# Fitting an antibody to a DUF1858 domain

The surface this antibody covers is mostly helical, with a few adjoining loops, and mixes hydrophobic side chains with charged ones. It belongs to the target, a DUF1858 domain-containing protein from Lactobacillales.

Target sequence: MIQIKATTSVYDLVQAYPEIREIMVGIGFTKIAEPGMLNSVGRFVDLTKGARLMGIPFSTIQEAFAQAGYEVITDDK

The starting binder is an antibody Fv: VH: EVQLEQSGAELMKPGASVKISCKATGYTITYSFVEWIKQRPGHSLEWIGEIFQQFGEPYYNEKVKGKVTFTADASSNTAYMQLSSLTSEDSAVYYCARDKSGIDYWGQGTTLTVSS VL: DIELTQSPATLSVTPGDSVSLSCRASQSEFSVFHWYQQKSHESPRLLIKYAKTLESGIPSRFSGSGSGTDFTLSINSVETEDFGVYFCQQEAKTPSTFGGGTKLDIK

Computed backbone of the complex, before any changes:
């Protein structure tokens, strides 16, 4: 599984892994996945903050990302 | 240098309304989460809610629904919290804060006293 | 709402002692969980983010551990500047909530 940090901005995640945008849309991250919003607000929001903005439990994100081969991790140092 | 400067202490009567300001320097307040947090004397911190102006509508804790309104103004780089229909239960210190990966910057707090 | 229960409510120690402060969540969520220090007449200060990550500028004697429902803040060799109240916070589920606090007092 590909590991992604919970603190990486949504913009940077989609730049690194373009399919993440479609995963986000599929779980309800529709507003922040819009190109204009992604290029602006998305630079200042990680997955945890995005979940808060959309009112989605973070576990929903973890499950959907895991099904697509991504593991969300914390920055343990 | 990031700073959040809040408006001064308020002494109010029951039933009144008050608006607390939170001016940011060192970053653009409308491109960040602004948290509002209440602390009554001898009590823990209570999350009131948050606003990310560039994203959209504020989120309010259900416990304060109808009591508070958040706004933010990009030109003055200032966020606001308005409290209405004040009661003695609203007497507290109110903080605005920036939330990035945790709440890394806090305003100095605004003391609100509501007495008859 | 996720309820956070901190224990003990007060902890009296001598400088140089090592201590652990507990925070227990009513539900298990991803570790969007933070620790704050609040000294008398001051605003809170972020110490630990995401349960285990030390915030920049915070002394290395502070550390965080735990996952699921049980989280611990440890202070290795308490210094006089460490006395105050410590709060835990979860941001995994809306509304965000704080624990009741642990007061760290000088013995």
């Amino acid at each position: 599984m590909i590991q992604i940090k919970a603190t990486t901005s949504v913009y940077d995640l989609v730049q690194a892994y373009p399919e993440i945008r479609e995963i986000m849309v599929g779980i309800g991250f529709t507003k922040i996945a819009e190109p204009g919003m992604l290029n602006s607000v998305g630079r200042f929001v990680d997955l945890t903050k995005g979940a808060r903005l959309m009112g989605i439990p973070f576990s929903t994100i973890q499950e959907a990302f895991a099904q697509a081969g991504y593991e969300v991790i914390t920055d343990d140092k | 240098e990031v700073q959040l400067e809040q408006s001064g202490a308020e002494l109010m009567k029951p039933g009144a309304s008050v608006k607390i300001s939170c001016k940011a320097t060192g970053y653009t307040i409308t491109y960040s989460f602004v948290e509002w947090i209440k602390q009554r004397p001898g009590h823990s911190l209570e999350w009131i809610g948050e606003i990310f102006q560039q994203f959209g509508e504020p989120y309010y804790n259900e416990k304060v629904k109808g009591k508070v309104t958040f706004t933010a103004d990009a030109s003055s780089n200032t966020a606001y919290m308005q409290l209405s229909s004040l009661t003695s239960e609203d007497s507290a210190v109110y903080y605005c804060a920036r939330d990035k990966s945790g709440i890394d910057y806090w305003g100095q707090g605004t003391t609100l006293t509501v007495s008859s | 709402d996720i309820e956070l229960t901190q224990s003990p409510a007060t902890l009296s120690v001598t400088p140089g002692d090592s201590v652990s402060l507990s925070c227990r969540a009513s539900q298990s969520e991803f570790s969007v969980f933070h620790w704050y220090q609040q000294k008398s007449h001051e605003s809170p200060r972020l110490l630990i983010k995401y349960a285990k990550t030390l915030e920049s500028g915070i002394p290395s004697r502070f550390s965080g551990s735990g996952s699921g429902t049980d989280f611990t803040l440890s202070i290795n060799s308490v210094e006089t500047e460490d006395f105050g109240v410590y709060f835990c916070q979860q941001e995994a589920k809306t509304p965000s909530t704080f624990g009741g606090g642990t007061k760290l007092d000088i013995k």

Binder residues carry H: for the heavy chain or L: for the light chain, target residues have no prefix, and numbering runs sequentially along each chain. All structures and binding effects here come from computed models of the complex, not from measurement. Each round modifies the current lead, initially the starting design, and is compared with it.

## The heavy chain's aromatic contacts

What happens when H:Tyr31 to Arg is combined with H:Phe33 to Leu? The prediction is essentially unchanged, so the starting design stays. In CDR-H1, the arginine rests against Phe44 as the tyrosine did, while the leucine keeps Lys49 but lets go of Leu53. H:Phe52 picks up Leu53, which may compensate.

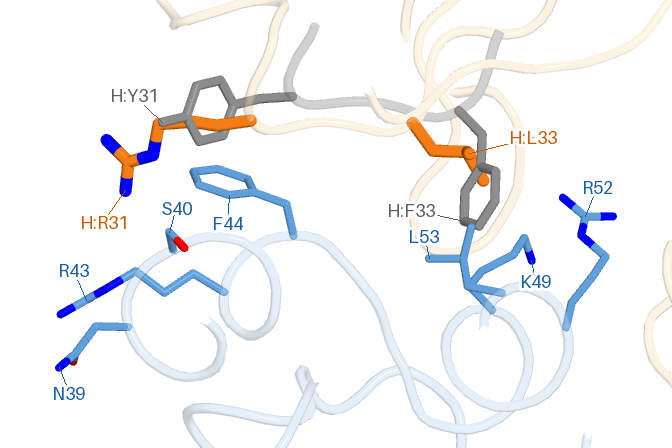
H:Tyr31 to Arg and H:Phe33 to Leu near Phe44, Lys49 and Leu53, with old side chains in gray, new ones in orange and target residues in blue. The close-ups each come from a single predicted structure, whose polar contacts are dashed; the text goes by what most predictions agree on, which may be fewer bonds.

How does H:Phe55 to Leu fare in CDR-H2? It comes out about level and is not kept. The phenylalanine packs against Lys31, Val41, Leu53 and Met54, with a backbone hydrogen bond to Lys31. Leucine gives up Lys31 and Met54 but reaches Ile32 and Met37, apparently trading one set of greasy contacts for another.

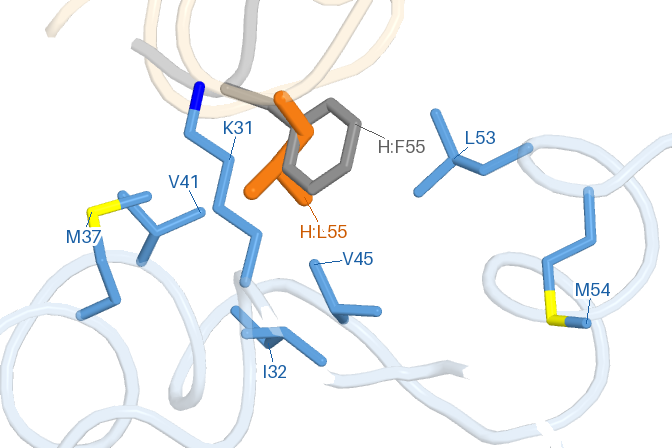
H:Phe55 to Leu among Lys31, Ile32, Met37, Val41, Leu53 and Met54.

## The light-chain edge and CDR-H3

What do L:Tyr50 to Lys and L:Thr53 to Ser do in CDR-L2? Together they bring a predicted loss. The tyrosine lies against Ala6, Thr7, Thr48 and Thr74 and hydrogen bonds to Asp46 and Thr48, whereas lysine touches only Thr7. Serine drops the threonine's faint contact with Asp75 and Asp76. Losing the ring and its hydroxyl is the likelier cause, though the pairing prevents a firm assignment.

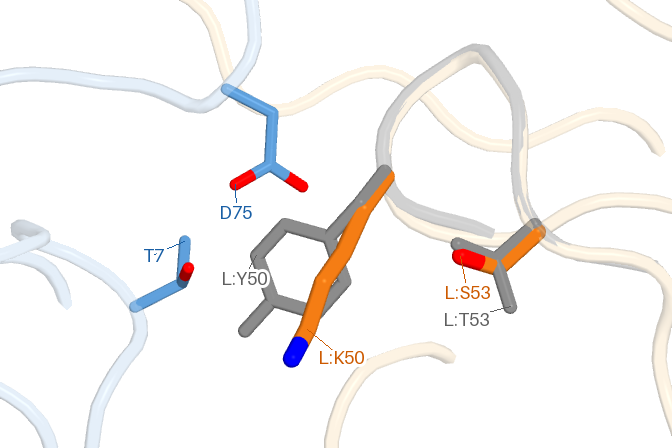
L:Tyr50 to Lys and L:Thr53 to Ser with Thr7 and Asp75, the old binder overlaid on the new pose.

And H:Lys100 to Arg with L:Phe30 to Ile? This pair is also a predicted loss. In CDR-H3, arginine meets Phe44, where lysine only grazed Asp46 and Lys49. In CDR-L1, the phenylalanine touched Ala6, Phe58, Gln62, Val72 and Thr74, but isoleucine finds no stable partner. H:Asp99 also loses its salt bridge to Arg52, so either chain could be responsible.

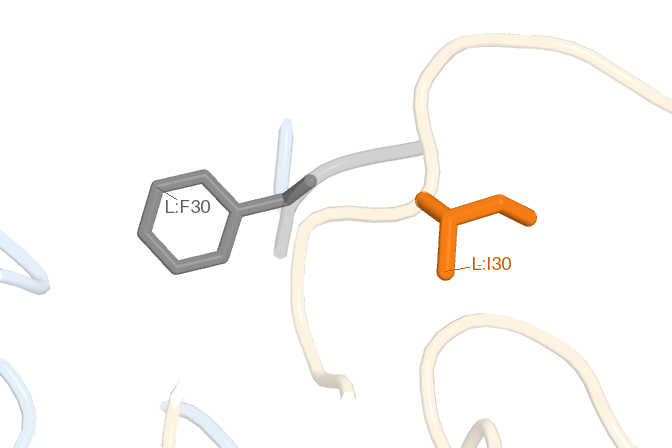
L:Phe30 to Ile, the old binder overlaid on the new pose, with no target residue near enough to draw.

Where does H:Glu57 to Asn plus L:Thr53 to Ile take the design? It yields a predicted gain and becomes the current lead. Neither residue at H:57, in CDR-H2, holds on to the target. The isoleucine, larger and greasier than threonine, settles against Lys5, Thr7, Thr74 and Asp76. That packing is a plausible explanation, but removing a negative charge could matter too, and H:Ser32, H:Phe52 and H:Phe55 all add contacts.

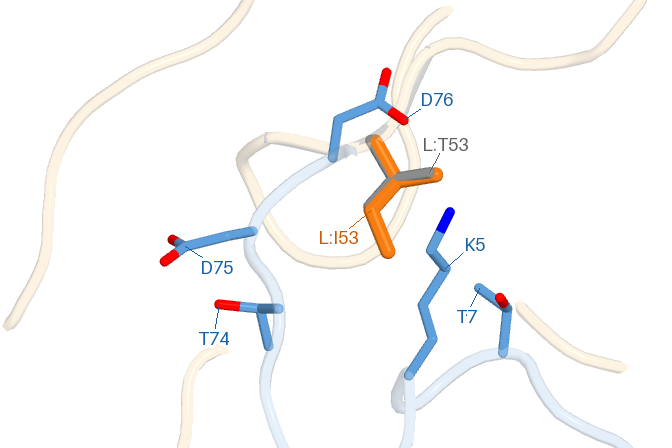
L:Thr53 to Ile beside Lys5, Thr7, Thr74 and Asp76, the old binder overlaid on the new pose.

## Around Lys49 and Arg52

What follows from L:Glu91 to Arg in CDR-L3? A large predicted loss. The glutamate forms salt bridges with Lys49 and Arg52. Arginine removes both and puts its own positive charge close to Arg52, so repulsion probably adds to the cost.

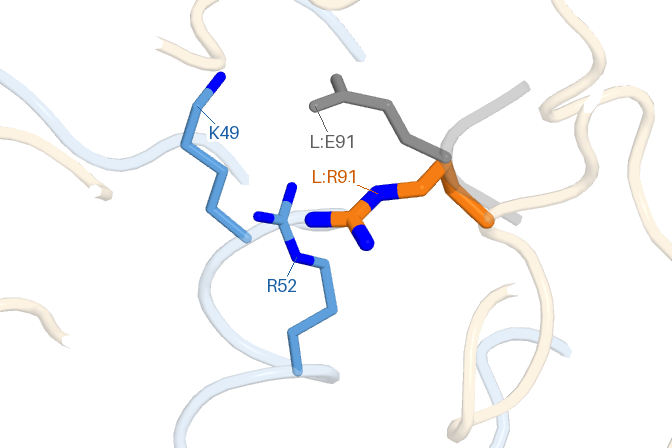
L:Glu91 to Arg facing Lys49 and Arg52.

How about H:Phe33 to Gln alongside L:Leu54 to Ile? The result is a predicted loss. Glutamine keeps Lys49 and loses Leu53, but so did leucine in the level first round, so that contact alone is a poor explanation. Polarity may matter, or the cause may lie in CDR-L2, where a backbone hydrogen bond from L:54 to Asp76 fades to a glancing touch.

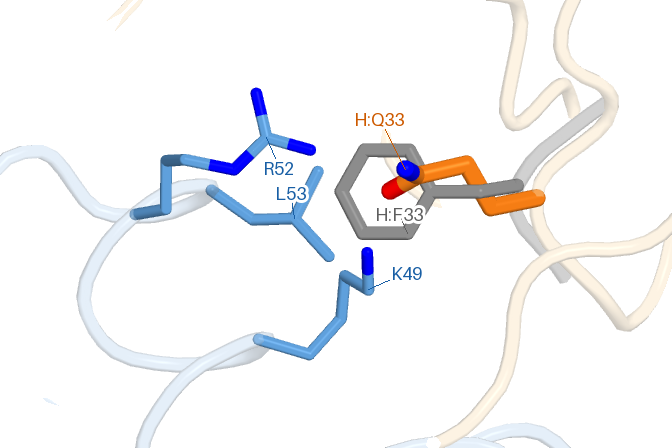
H:Phe33 to Gln near Lys49, Arg52 and Leu53.

## The patch around Val41

What does H:Phe55 to Leu do in the current lead? This time it causes a large predicted loss. Here the phenylalanine spans Lys31, Ile32, Met37, Val41, Leu53 and Met54, so the trade seen earlier is unavailable, and leucine simply sheds Ile32 and Met54. L:Lys52 also loses a salt bridge to Asp75. The cost of a substitution evidently can depend on the design around it.

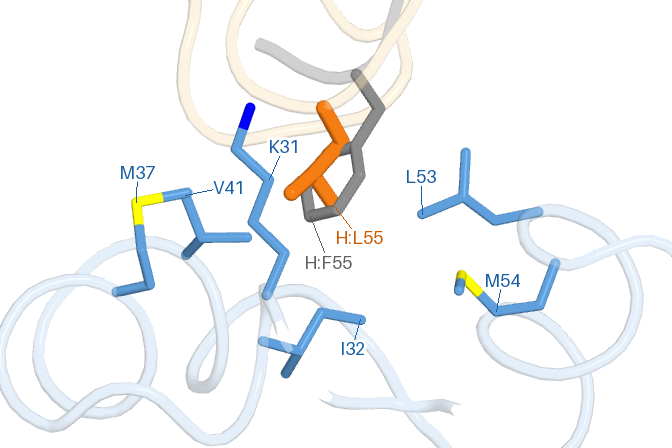
H:Phe55 to Leu with Lys31, Ile32, Met37, Val41, Leu53 and Met54.

Does the picture change if H:Tyr31 to Phe accompanies H:Phe55 to Leu? It is still a predicted loss, though a smaller one. Without its hydroxyl, H:31 keeps Ser40 and Val41 but leaves Phe44. The leucine gives up only Met54, and its fuller packing may soften the drop.

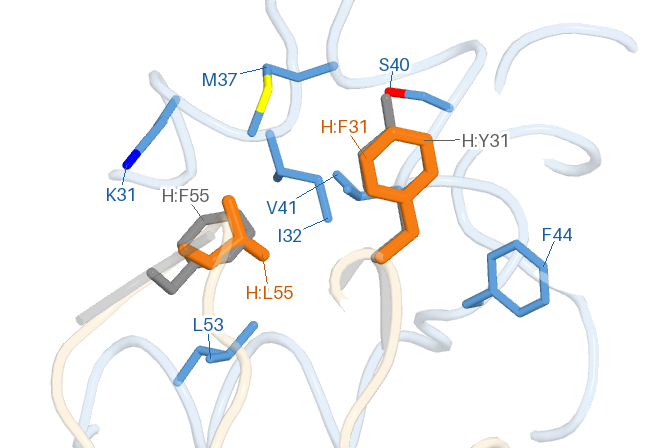
H:Tyr31 to Phe and H:Phe55 to Leu near Ser40, Val41, Phe44 and Leu53.

## The rim near Thr7 and Thr74

What comes of L:Lys49 to Phe, a framework substitution? There is no clear predicted change, and the current lead stands. Lysine packs against Thr7, while the ring only brushes it, suggesting that little rides on this contact.

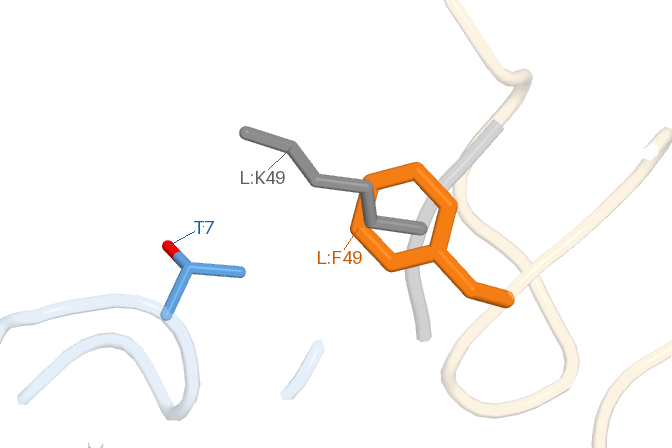
L:Lys49 to Phe next to Thr7.

What about L:Phe30 to Ser with L:Thr94 to Gln? The models return a predicted loss. Of the ring's partners, Thr48, Phe58 and Thr74, little serine retains only Phe58. In CDR-L3, glutamine skims Arg52 just as threonine did, which makes the missing ring the stronger suspect.

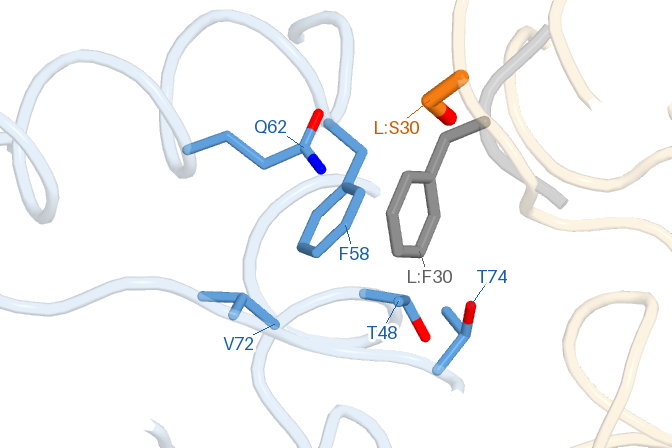
L:Phe30 to Ser with Thr48, Phe58 and Thr74.

## Both sides of Leu53

How do H:Phe33 to Leu and L:Ser31 to Met behave together? They leave the prediction about where it was and are not carried forward. Leucine again holds Lys49 without Leu53, and methionine in CDR-L1 makes the same marginal contact with Thr74 as serine. A smaller hydrophobic residue seems adequate at H:33.

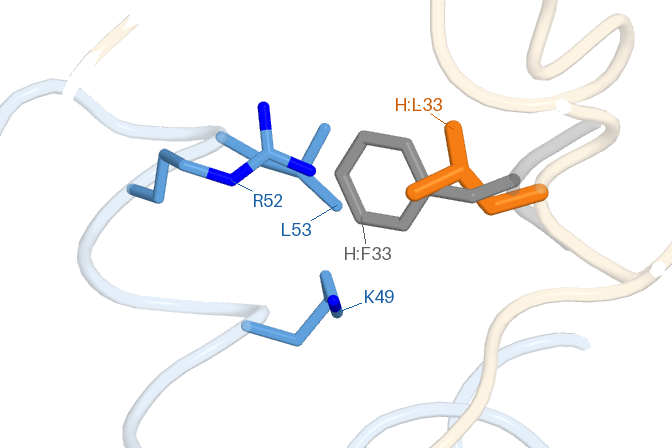
H:Phe33 to Leu beside Lys49, Arg52 and Leu53.

What if H:Phe55 to Leu is paired with L:Phe30 to Asn? The predicted loss is large. Leucine keeps just Val41 and Leu53, and asparagine just Phe58, so packing thins on both chains. The leucine alone already cost heavily in this lead, leaving the asparagine's share unclear.

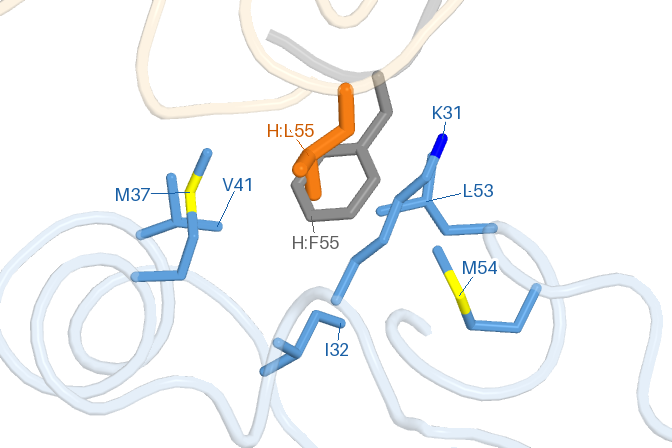
H:Phe55 to Leu with Lys31, Met37, Val41, Leu53 and Met54.

What is the effect of H:Phe52 to Gln in CDR-H2? It delivers a predicted gain and takes over as the current lead. The ring touched Val41, Val45 and Leu53, while glutamine touches only Leu53. However, H:Phe33 now reaches Val45, and L:Glu91 adds a backbone hydrogen bond to Arg52. Less bulk may let the neighbors settle, though the contacts do not fully explain the result.

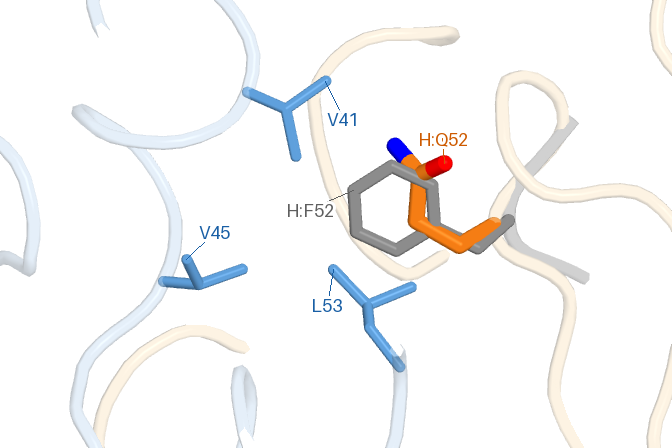
H:Phe52 to Gln near Val41, Val45 and Leu53.

What do H:Gln52 to Val and L:Glu91 to Asn make of that design? A further predicted gain, and both are kept. Compact, hydrophobic valine holds Leu53 and recovers Val41. Asparagine gives up the salt bridge to Lys49, but keeps the backbone hydrogen bond to Arg52 and adds another hydrogen bond to it. Neither substitution can be credited alone, although L:91 evidently need not be acidic.

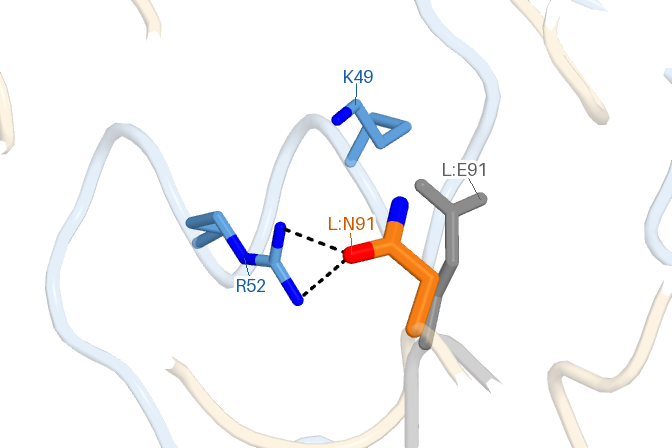
L:Glu91 to Asn with Lys49 and Arg52.

## What this target wants

That last design is the best overall, a large predicted gain over the start with a confidently modelled interface. It differs by H:Phe52 to Val, H:Glu57 to Asn, L:Thr53 to Ile and L:Glu91 to Asn.

Final sequences: VH: EVQLEQSGAELMKPGASVKISCKATGYTITYSFVEWIKQRPGHSLEWIGEIVQQFGNPYYNEKVKGKVTFTADASSNTAYMQLSSLTSEDSAVYYCARDKSGIDYWGQGTTLTVSS VL: DIELTQSPATLSVTPGDSVSLSCRASQSEFSVFHWYQQKSHESPRLLIKYAKILESGIPSRFSGSGSGTDFTLSINSVETEDFGVYFCQQNAKTPSTFGGGTKLDIK

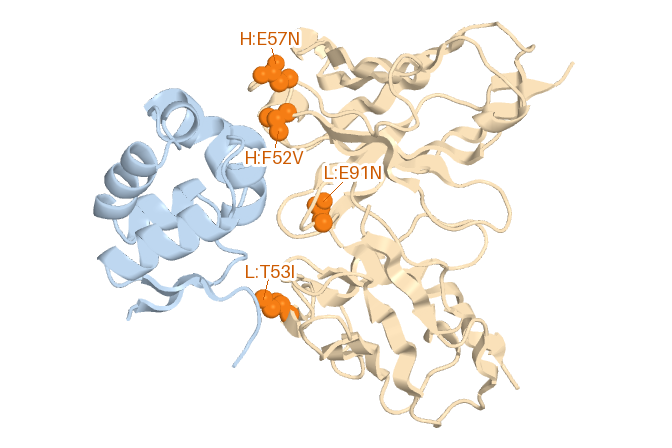
The final complex, with the target in pale blue, the binder in pale orange and side chains that differ from the start as orange spheres.

The predictions favor a broad ring at H:55 against Lys31, Met37, Leu53 and Met54, with something smaller than phenylalanine at H:52. Hydrophobic H:33 covers Lys49, and H:Tyr31 lies against Phe44. Around the target's positive pair, H:Glu35, H:Glu50 and H:Asp99 form salt bridges with Lys49, H:Glu50 also pairs with Arg52, and neutral L:Asn91 supplies hydrogen bonds.

On the light chain, the models favor L:Tyr50 for its packing and its hydrogen bonds to Asp46 and Thr48. The case for L:Ile53 and L:Phe30 is weaker, since both were changed only in pairs and neither is among the final model's main contacts. The choices to avoid, by these predictions, are a positive charge at L:91, leucine at H:55 and, more tentatively, glutamine at H:33 or removal of the rings at L:30 and L:50.